A binder for profilin-1, an actin-binding protein of Caenorhabditis elegans, faces a surface of mixed chemistry. The site considered here spans helices and loops in which small nonpolar side chains lie among polar and charged ones, so covering it means displacing water without leaving buried polar groups unpaired.

Target sequence: MSGWNAYIDTMTAAAPSIKRCAIVGAADGSVWARTEADNVFKASEEELKTFVALFNDVTQVPAKGADIEGVHYVVPRTEESLIFGKKENTGFFAVKTKSAVLIAVYEGPNEVAAQVRKAVESMQTYLNNAGY

Starting nanobody sequence: QVQLQESGGGLVQPGGSLRLSCAASGFTFSTYDMYWVRQAPEKGLEWVSTISYSGSNTYYKDSVKGRFTVSRDNAKNTLYLQMNSLKPEDAAQYYCAKDYSPLTGSFGEFDYRGQGTQVTVSS

Folding the sequences together gives this model.
Amino acid sequence: MSGWNAYIDTMTAAAPSIKRCAIVGAADGSVWARTEADNVFKASEEELKTFVALFNDVTQVPAKGADIEGVHYVVPRTEESLIFGKKENTGFFAVKTKSAVLIAVYEGPNEVAAQVRKAVESMQTYLNNAGY
Amino acid sequence: QVQLQESGGGLVQPGGSLRLSCAASGFTFSTYDMYWVRQAPEKGLEWVSTISYSGSNTYYKDSVKGRFTVSRDNAKNTLYLQMNSLKPEDAAQYYCAKDYSPLTGSFGEFDYRGQGTQVTVSS
């Protein structure tokens, strides 16, 4: 099995408008892998723990929004295992797998957001099928 | 109606160069990330390169890094692939695509790609 960093590389190649992304543990928000170097995904341990807990009841998230990397996003909608956050020309998609939460922060128009969602959901399906 | 038309393929010797073009119409080209894929005889589709909507981010399959350069001209609705130091294993039908996933190796629901352009590498 390649390291978790290979999954980060695959997501960014699939949706090149992803600026930063991470794979974190669904139970506690611990970082399994993230974009590094000039595009370091910077979220505190406390912030990630709070963030992954949003998946315990996604129906409450639109009312309060979500914070990641110290940025507050409006959450226009959620699905059982997906949270979409938006702020100006940036946004994020986060999806939950059996064991993990994938977070992708992107910049670009709505067409790009759709491509980012597709990439993140494809990885979600792949990890679920692999047992994660 | 989405249309993609690839051109610029041909026959070259190993070590040669080709520049592929993909003319796009029927959609707002400048707001979509774009992909190059290829298919050799007896092989499935193989992802080659990805470029972001603005052209600021590019990604390549390991075997072509340093030899291929993807670019785009949003004013002309055209995607390019500069292929240098071509090898026999690069011979394939090359497609540009609006909706492709390197993770799954498949196109989206509508399979927006052109008819392709053939690259042949032989001495």
């Amino acid at each position: 099995m390649s390291g978790w960093n290979a999954y980060i590389d695959t997501m960014t190649a699939a949706a090149p408008s992803i600026k930063r992304c991470a794979i974190v543990g669904a139970a506690d928000g611990s970082v399994w892998a993230r974009t590094e170097a000039d595009n370091v995904f910077k979220a505190s341990e406390e912030e990630l723990k709070t963030f992954v807990a949003l998946f315990n009841d996604v129906t409450q998230v639109p009312a309060k929004g979500a914070d990641i990397e110290g940025v507050h996003y409006v959450v226009p909608r959620t699905e059982e295992s997906l949270i979409f956050g938006k702020k100006e020309n940036t946004g994020f998609f986060a999806v939950k797998t059996k064991s993990a939460v994938l977070i992708a922060v992107y910049e670009g128009p709505n067409e790009v957001a759709a491509q980012v969602r597709k990439a993140v959901e494809s990885m979600q399906t792949y990890l679920n099928n692999a047992g994660y | 109606q989405v249309q993609l038309q690839e051109s610029g393929g041909g026959l070259v010797q190993p070590g040669g160069s080709l520049r592929l073009s993909c003319a796009a119409s029927g959609f707002t080209f400048s707001t979509y990330d774009m992909y190059w894929v290829r298919q050799a005889p007896e092989k499935g589709l193989e992802w080659v390169s990805t470029i972001s909507y603005s052209g600021s981010n590019t990604y390549y399959k390991d075997s072509v890094k340093g030899r291929f350069t993807v670019s785009r001209d949003n004013a002309k609705n055209t995607l390019y692939l500069q292929m240098n130091s071509l090898k026999p294993e690069d011979a394939a039908q090359y497609y540009c695509a609006k909706d492709y996933s390197p993770l799954t190796g498949s196109f989206g629901e509508f399979d927006y790609r052109g008819q392709g352009t053939q690259v042949t590498v032989s001495s």

All structures and binding outcomes described here were predicted computationally, not measured. Residues are numbered sequentially along each chain, without an antibody scheme. Each candidate was compared with its parent, the best nanobody up to that point.

## Candidate 1

The modeled complex suggested that two CDR3 edits, Asp99 to Trp and Pro102 to Leu, greatly tightened binding. The starting nanobody had no reliable placement, whereas Trp99 now lay against target Gln115, Lys118 and Ala119, and Leu102 covered target Ala13 and Ala14. Burial of nonpolar surface on both helices may explain the gain, although neither edit was tested alone. Both were carried forward.

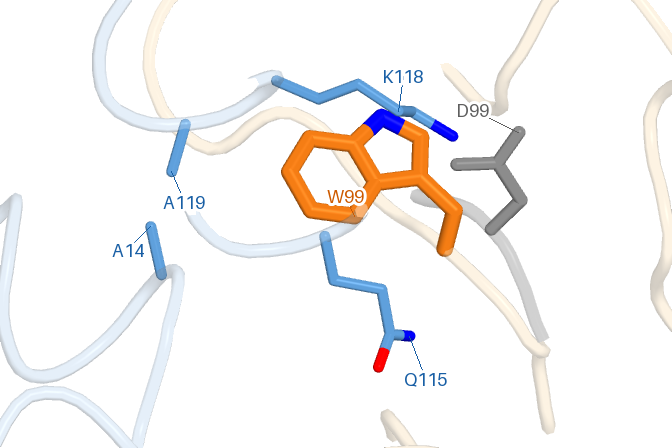
Asp99 to Trp, with the old side chain gray, the new one orange, and target Ala14, Gln115, Lys118 and Ala119 blue. In every panel, a dashed line is a polar contact in that particular model; some don't hold up in repeat predictions, and the text doesn't count them.

## Candidate 2

After Tyr32 to His and Asp33 to Thr in CDR1, the predicted interface was far less stable, and the parent was kept. Tyr32 had rested on target Glu111 and Gln115, while Asp33 had touched target Pro16 and hydrogen-bonded to Ser17. The candidate had no dependable pose, perhaps because a smaller ring and a neutral side chain could not sustain these contacts.

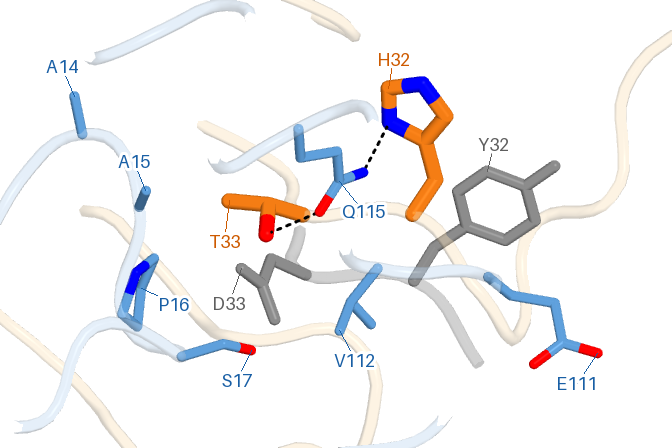
Tyr32 to His and Asp33 to Thr, with target Pro16, Ser17, Glu111 and Gln115.

## Candidate 3

Thr50 to Phe and Tyr53 to Leu in CDR2, with Leu102 to Gln, probably impaired binding severely. No reliable pose remained, and the edits were dropped. In the parent, Thr50 hydrogen-bonded to the backbone of target Ala13, and Tyr53 covered target Ser17, Gly108, Pro109 and Val112. Phenylalanine lacks the hydroxyl, leucine the broad ring, and glutamine the nonpolar tip suited to the target's alanines, so any of the three could have contributed.

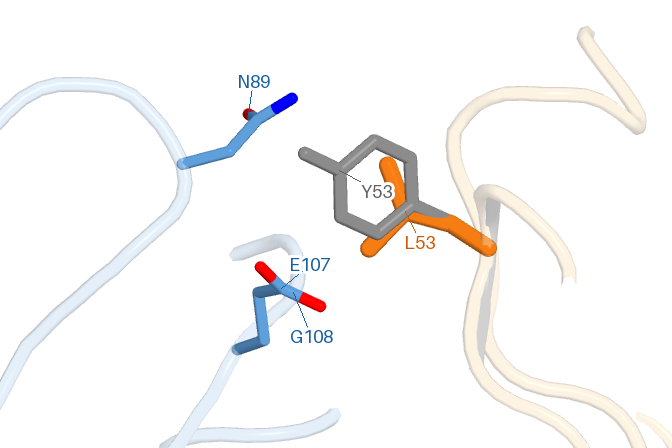
Tyr53 to Leu, with the parent overlaid on the new pose beside target Asn89, Glu107 and Gly108.

## Candidate 4

Modeling suggested that Trp99 to Asp, Ser101 to Gln and Leu102 to Ile greatly loosened binding. Asp99 formed a salt bridge with target Lys118, which Gln101 only grazed, and residue 102 moved from the alanine pair to target Thr10, Ser122 and Met123. Neither the charge pair nor new contacts from binder Tyr35 and Tyr100 appeared to compensate for the lost indole packing and the rearrangement. The parent stood.

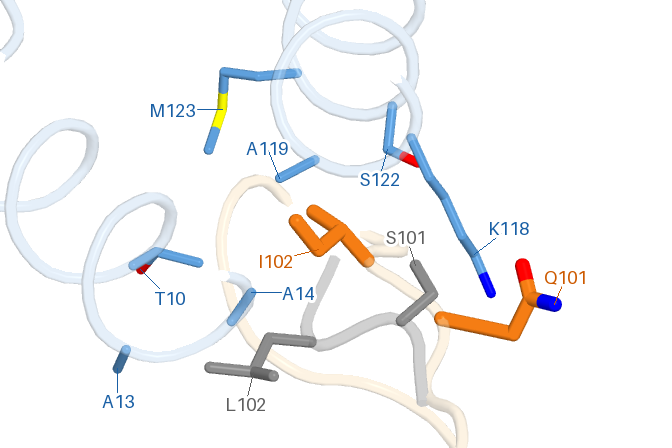
Ser101 to Gln and Leu102 to Ile, with target Thr10, Ala13, Ala14, Lys118, Ser122 and Met123.

## Candidate 5

The interface was plausibly much less stable after Ser54 to Thr, Ser101 to Leu and Tyr112 to Ser, and the set was rejected. Binder positions 54 and 112 had no persistent target contact before or after. Leu101 lost serine's glancing contact with target Ser122, while Trp99 left target Ala119 and Leu102 left target Ala13. A bulkier residue at 101 may have unsettled its neighbors.

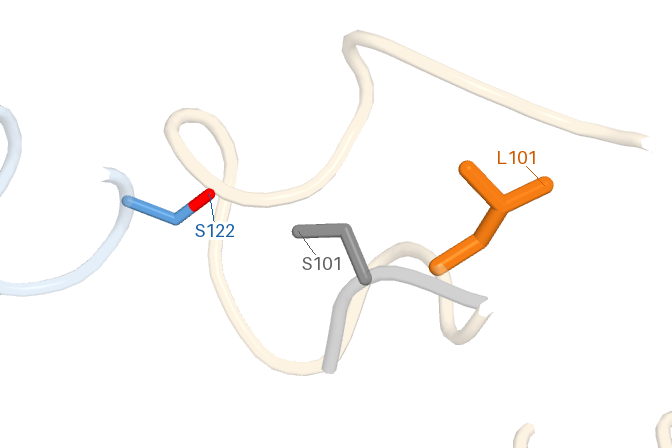
Ser101 to Leu, with target Ser122.

## Candidate 6

Ser101 to Asp, Leu102 to Ile and Ser106 to Tyr were predicted to improve binding greatly. Asp101 hydrogen-bonded to target Ser122, Ile102 stayed on the alanine pair, and Tyr106 made no lasting contact. A carboxylate accepting a bond from the serine hydroxyl was the likeliest explanation, though that edit was not isolated. All three entered the parent.

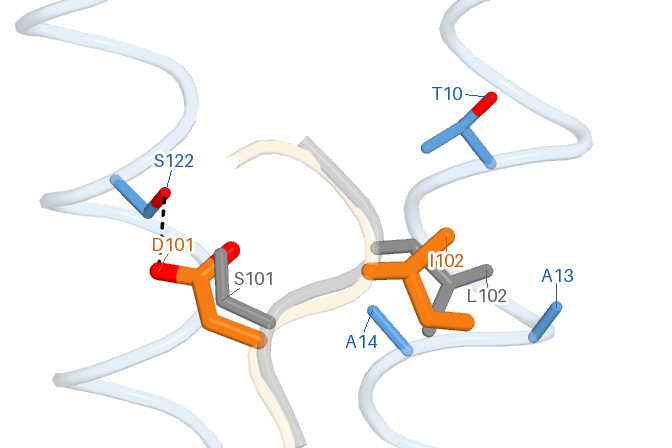
Ser101 to Asp and Leu102 to Ile, with target Thr10, Ala13, Ala14 and Ser122.

## Candidate 7

The modeled complex suggested that Thr31 to Lys, Tyr32 to Arg, Ser52 to Glu and Asn57 to Trp loosened binding. The two CDR1 positions kept their partners, and in CDR2 Glu52 gained a salt bridge with target Lys19. Trp57 also met that lysine, but asparagine's hydrogen bond to the backbone of target Pro16 was lost. The ion pair may have been a poor exchange for that bond, and the parent was retained.

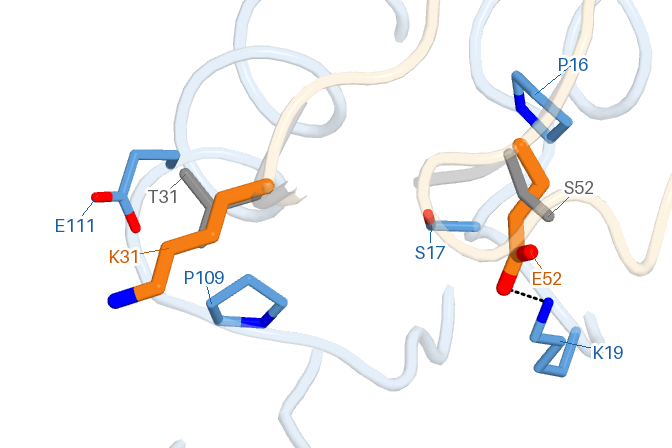
Thr31 to Lys and Ser52 to Glu, with target Pro16, Ser17, Lys19, Pro109 and Glu111.

## Candidate 8

With Thr31 to Arg, Thr50 to Phe and Asp101 to Ser, the computed interface was far less stable. The nanobody could not be placed with confidence, and the edits were discarded. Thr31 had lain against target Pro109 and Glu111, while the other two edits removed groups bonded to target Ala13 and Ser122. As in candidate 3, a ring at position 50 may have been too large.

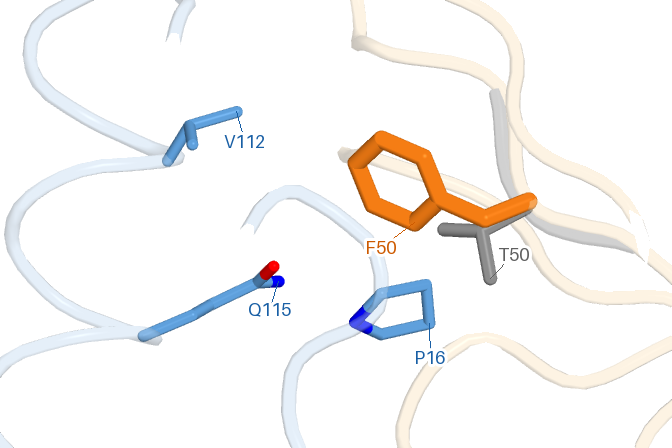
Thr50 to Phe, with the parent overlaid on the new pose beside target Pro16, Val112 and Gln115.

## Candidate 9

Ser54 to Thr, Ile102 to Leu, Tyr106 to Ser and Tyr112 to Ser probably improved binding in the model, and all were carried forward. Leu102 covered the same target alanines as isoleucine, and the other positions had no steady partners, so the contacts did not explain the gain. Two of these edits had appeared in candidate 5, which cast further suspicion on Leu101 there.

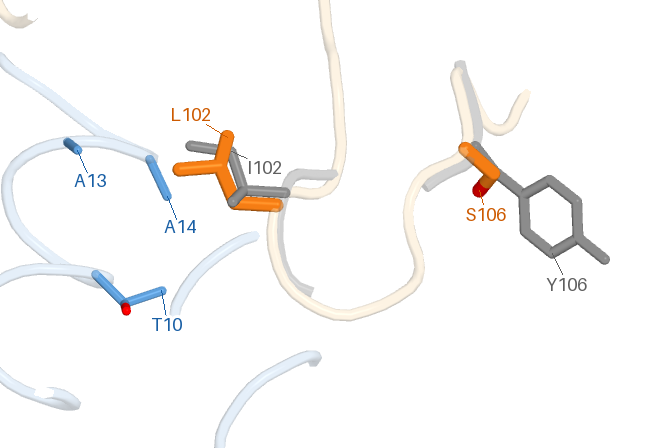
Ile102 to Leu and Tyr106 to Ser, with target Thr10, Ala13 and Ala14.

## Candidate 10

Modeling suggested that Leu102 to Ile and Thr104 to Ser left binding essentially unchanged. The target's alanine pair stayed covered, while binder residues 103 and 104 lost touch with target Ser122, implying that those contacts mattered little. The parent was kept.

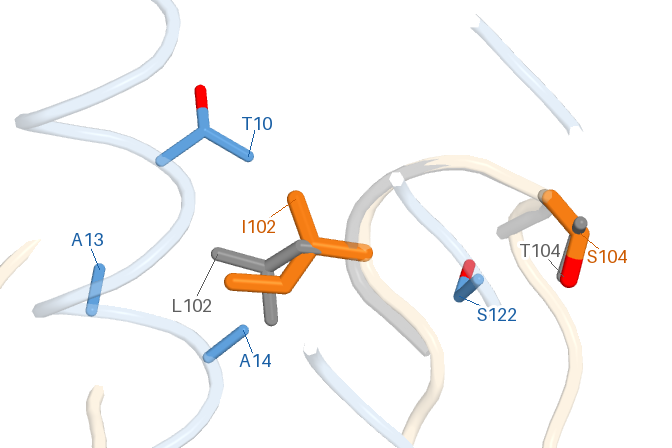
Leu102 to Ile and Thr104 to Ser, with target Thr10, Ala13, Ala14 and Ser122.

## Candidate 11

After Leu102 to Ile and Asp111 to Gln, the predicted interface was about as stable as before, and neither edit was adopted. Binder residue 111 had no regular contact in either form, and target Ala13 and Ala14 again seemed to accept either aliphatic isomer.

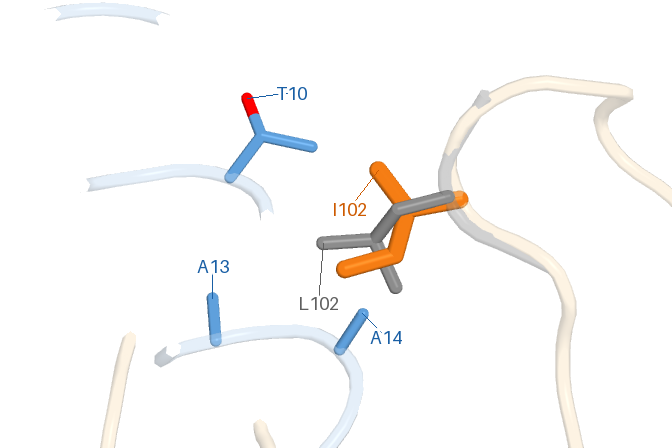
Leu102 to Ile, with target Thr10, Ala13 and Ala14.

## Candidate 12

Asp101 to Pro and Leu102 to Ile were predicted to impair binding severely. The hydrogen bond to target Ser122 disappeared, Ile102 held only Ala14 of the alanine pair, and binder Asp33 lost its bond to the backbone of target Ser17. Since isoleucine had been tolerated, proline, which lacks a polar side chain and constrains the loop, was the likelier cause. The parent stood.

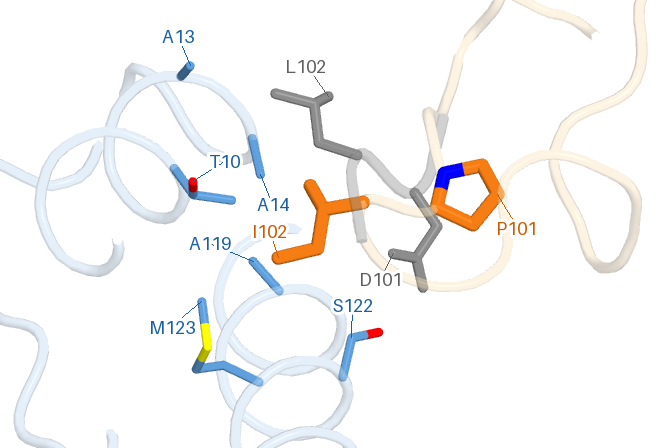
Asp101 to Pro and Leu102 to Ile, with target Ala13, Ala14 and Ser122.

## Candidate 13

The model suggested that Tyr32 to His, Thr50 to Trp and Trp99 to Met greatly loosened binding. No credible pose emerged, and the set was rejected. Tryptophan may have crowded target Ala13 and Pro16, where threonine had fitted, while histidine and methionine offered less surface around target Gln115. These effects could not be separated.

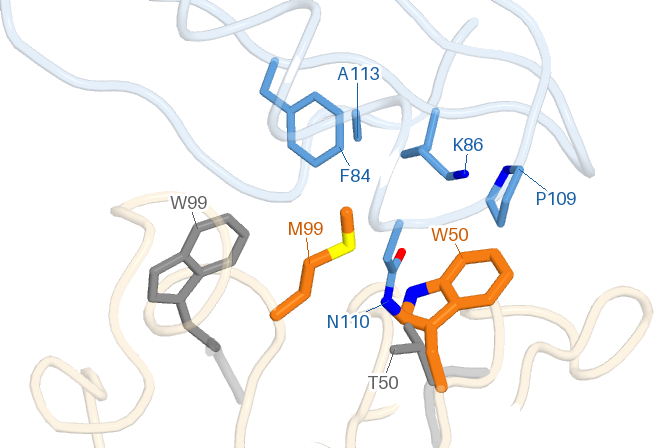
Thr50 to Trp and Trp99 to Met, with the parent overlaid on the new pose beside target Phe84, Lys86, Pro109, Asn110 and Ala113.

## Candidate 14

The modeled interface was far less stable after Tyr100 to His and Leu102 to Ile, so the parent was retained. Residue 100 had no steady target contact in either form. Ile102 additionally reached target Thr10, but Trp99 left target Ala119 and Asp33 lost its bond to the backbone of target Ser17. Tyr100 may therefore have supported the loop's shape indirectly.

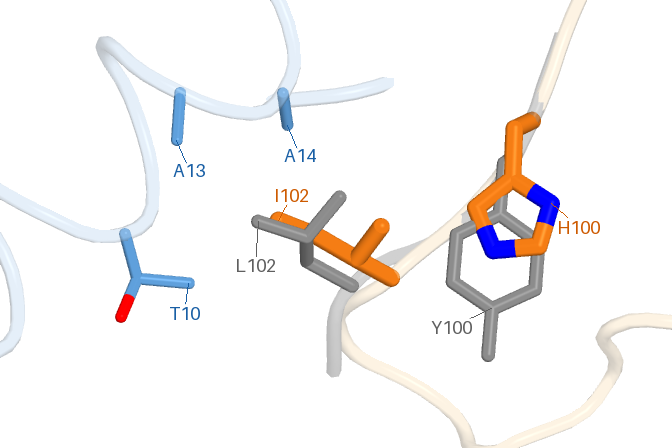
Tyr100 to His and Leu102 to Ile, with target Thr10, Ala13 and Ala14.

## Preferences of the site

Candidate 9 was the best overall and was predicted to bind far better than the start, from which it differed by Thr54, Trp99, Asp101, Leu102 and Ser112.

Final sequence: QVQLQESGGGLVQPGGSLRLSCAASGFTFSTYDMYWVRQAPEKGLEWVSTISYTGSNTYYKDSVKGRFTVSRDNAKNTLYLQMNSLKPEDAAQYYCAKWYDLLTGSFGEFDSRGQGTQVTVSS

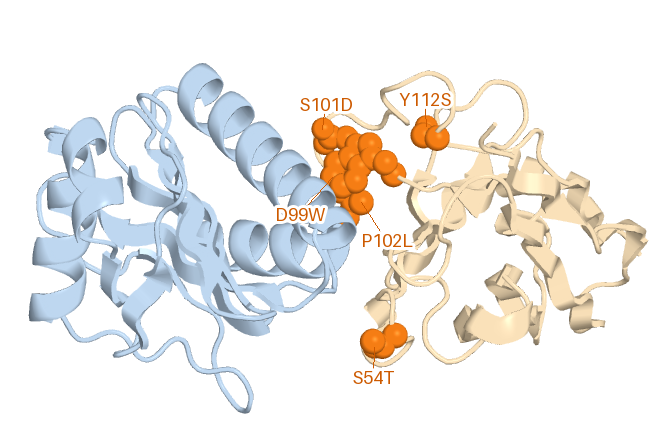
The final complex, with the target pale blue, the binder pale orange and side chains that differ from the start as orange spheres.

In CDR3, the predictions favored a large aromatic at 99 against target Gln115, Lys118 and Ala119, a hydrogen-bonding aspartate at 101 for target Ser122, and leucine or isoleucine at 102 over target Ala13 and Ala14. Binder Leu103, never edited, extended this patch to target Met123 and Tyr126. In CDR1 and CDR2, they favored keeping the small polar Asp33, Thr50 and Asn57, bonded to the target backbone between Ala13 and Ser17, together with the rings of Tyr32 and Tyr53.

Disfavored designs had bulky rings at 50, leucine or proline at 101, or replacements for Trp99 or Tyr100, and new salt bridges did not rescue candidates that lost packing or hydrogen bonds. Because every candidate combined edits, these assignments to individual positions remain inferences.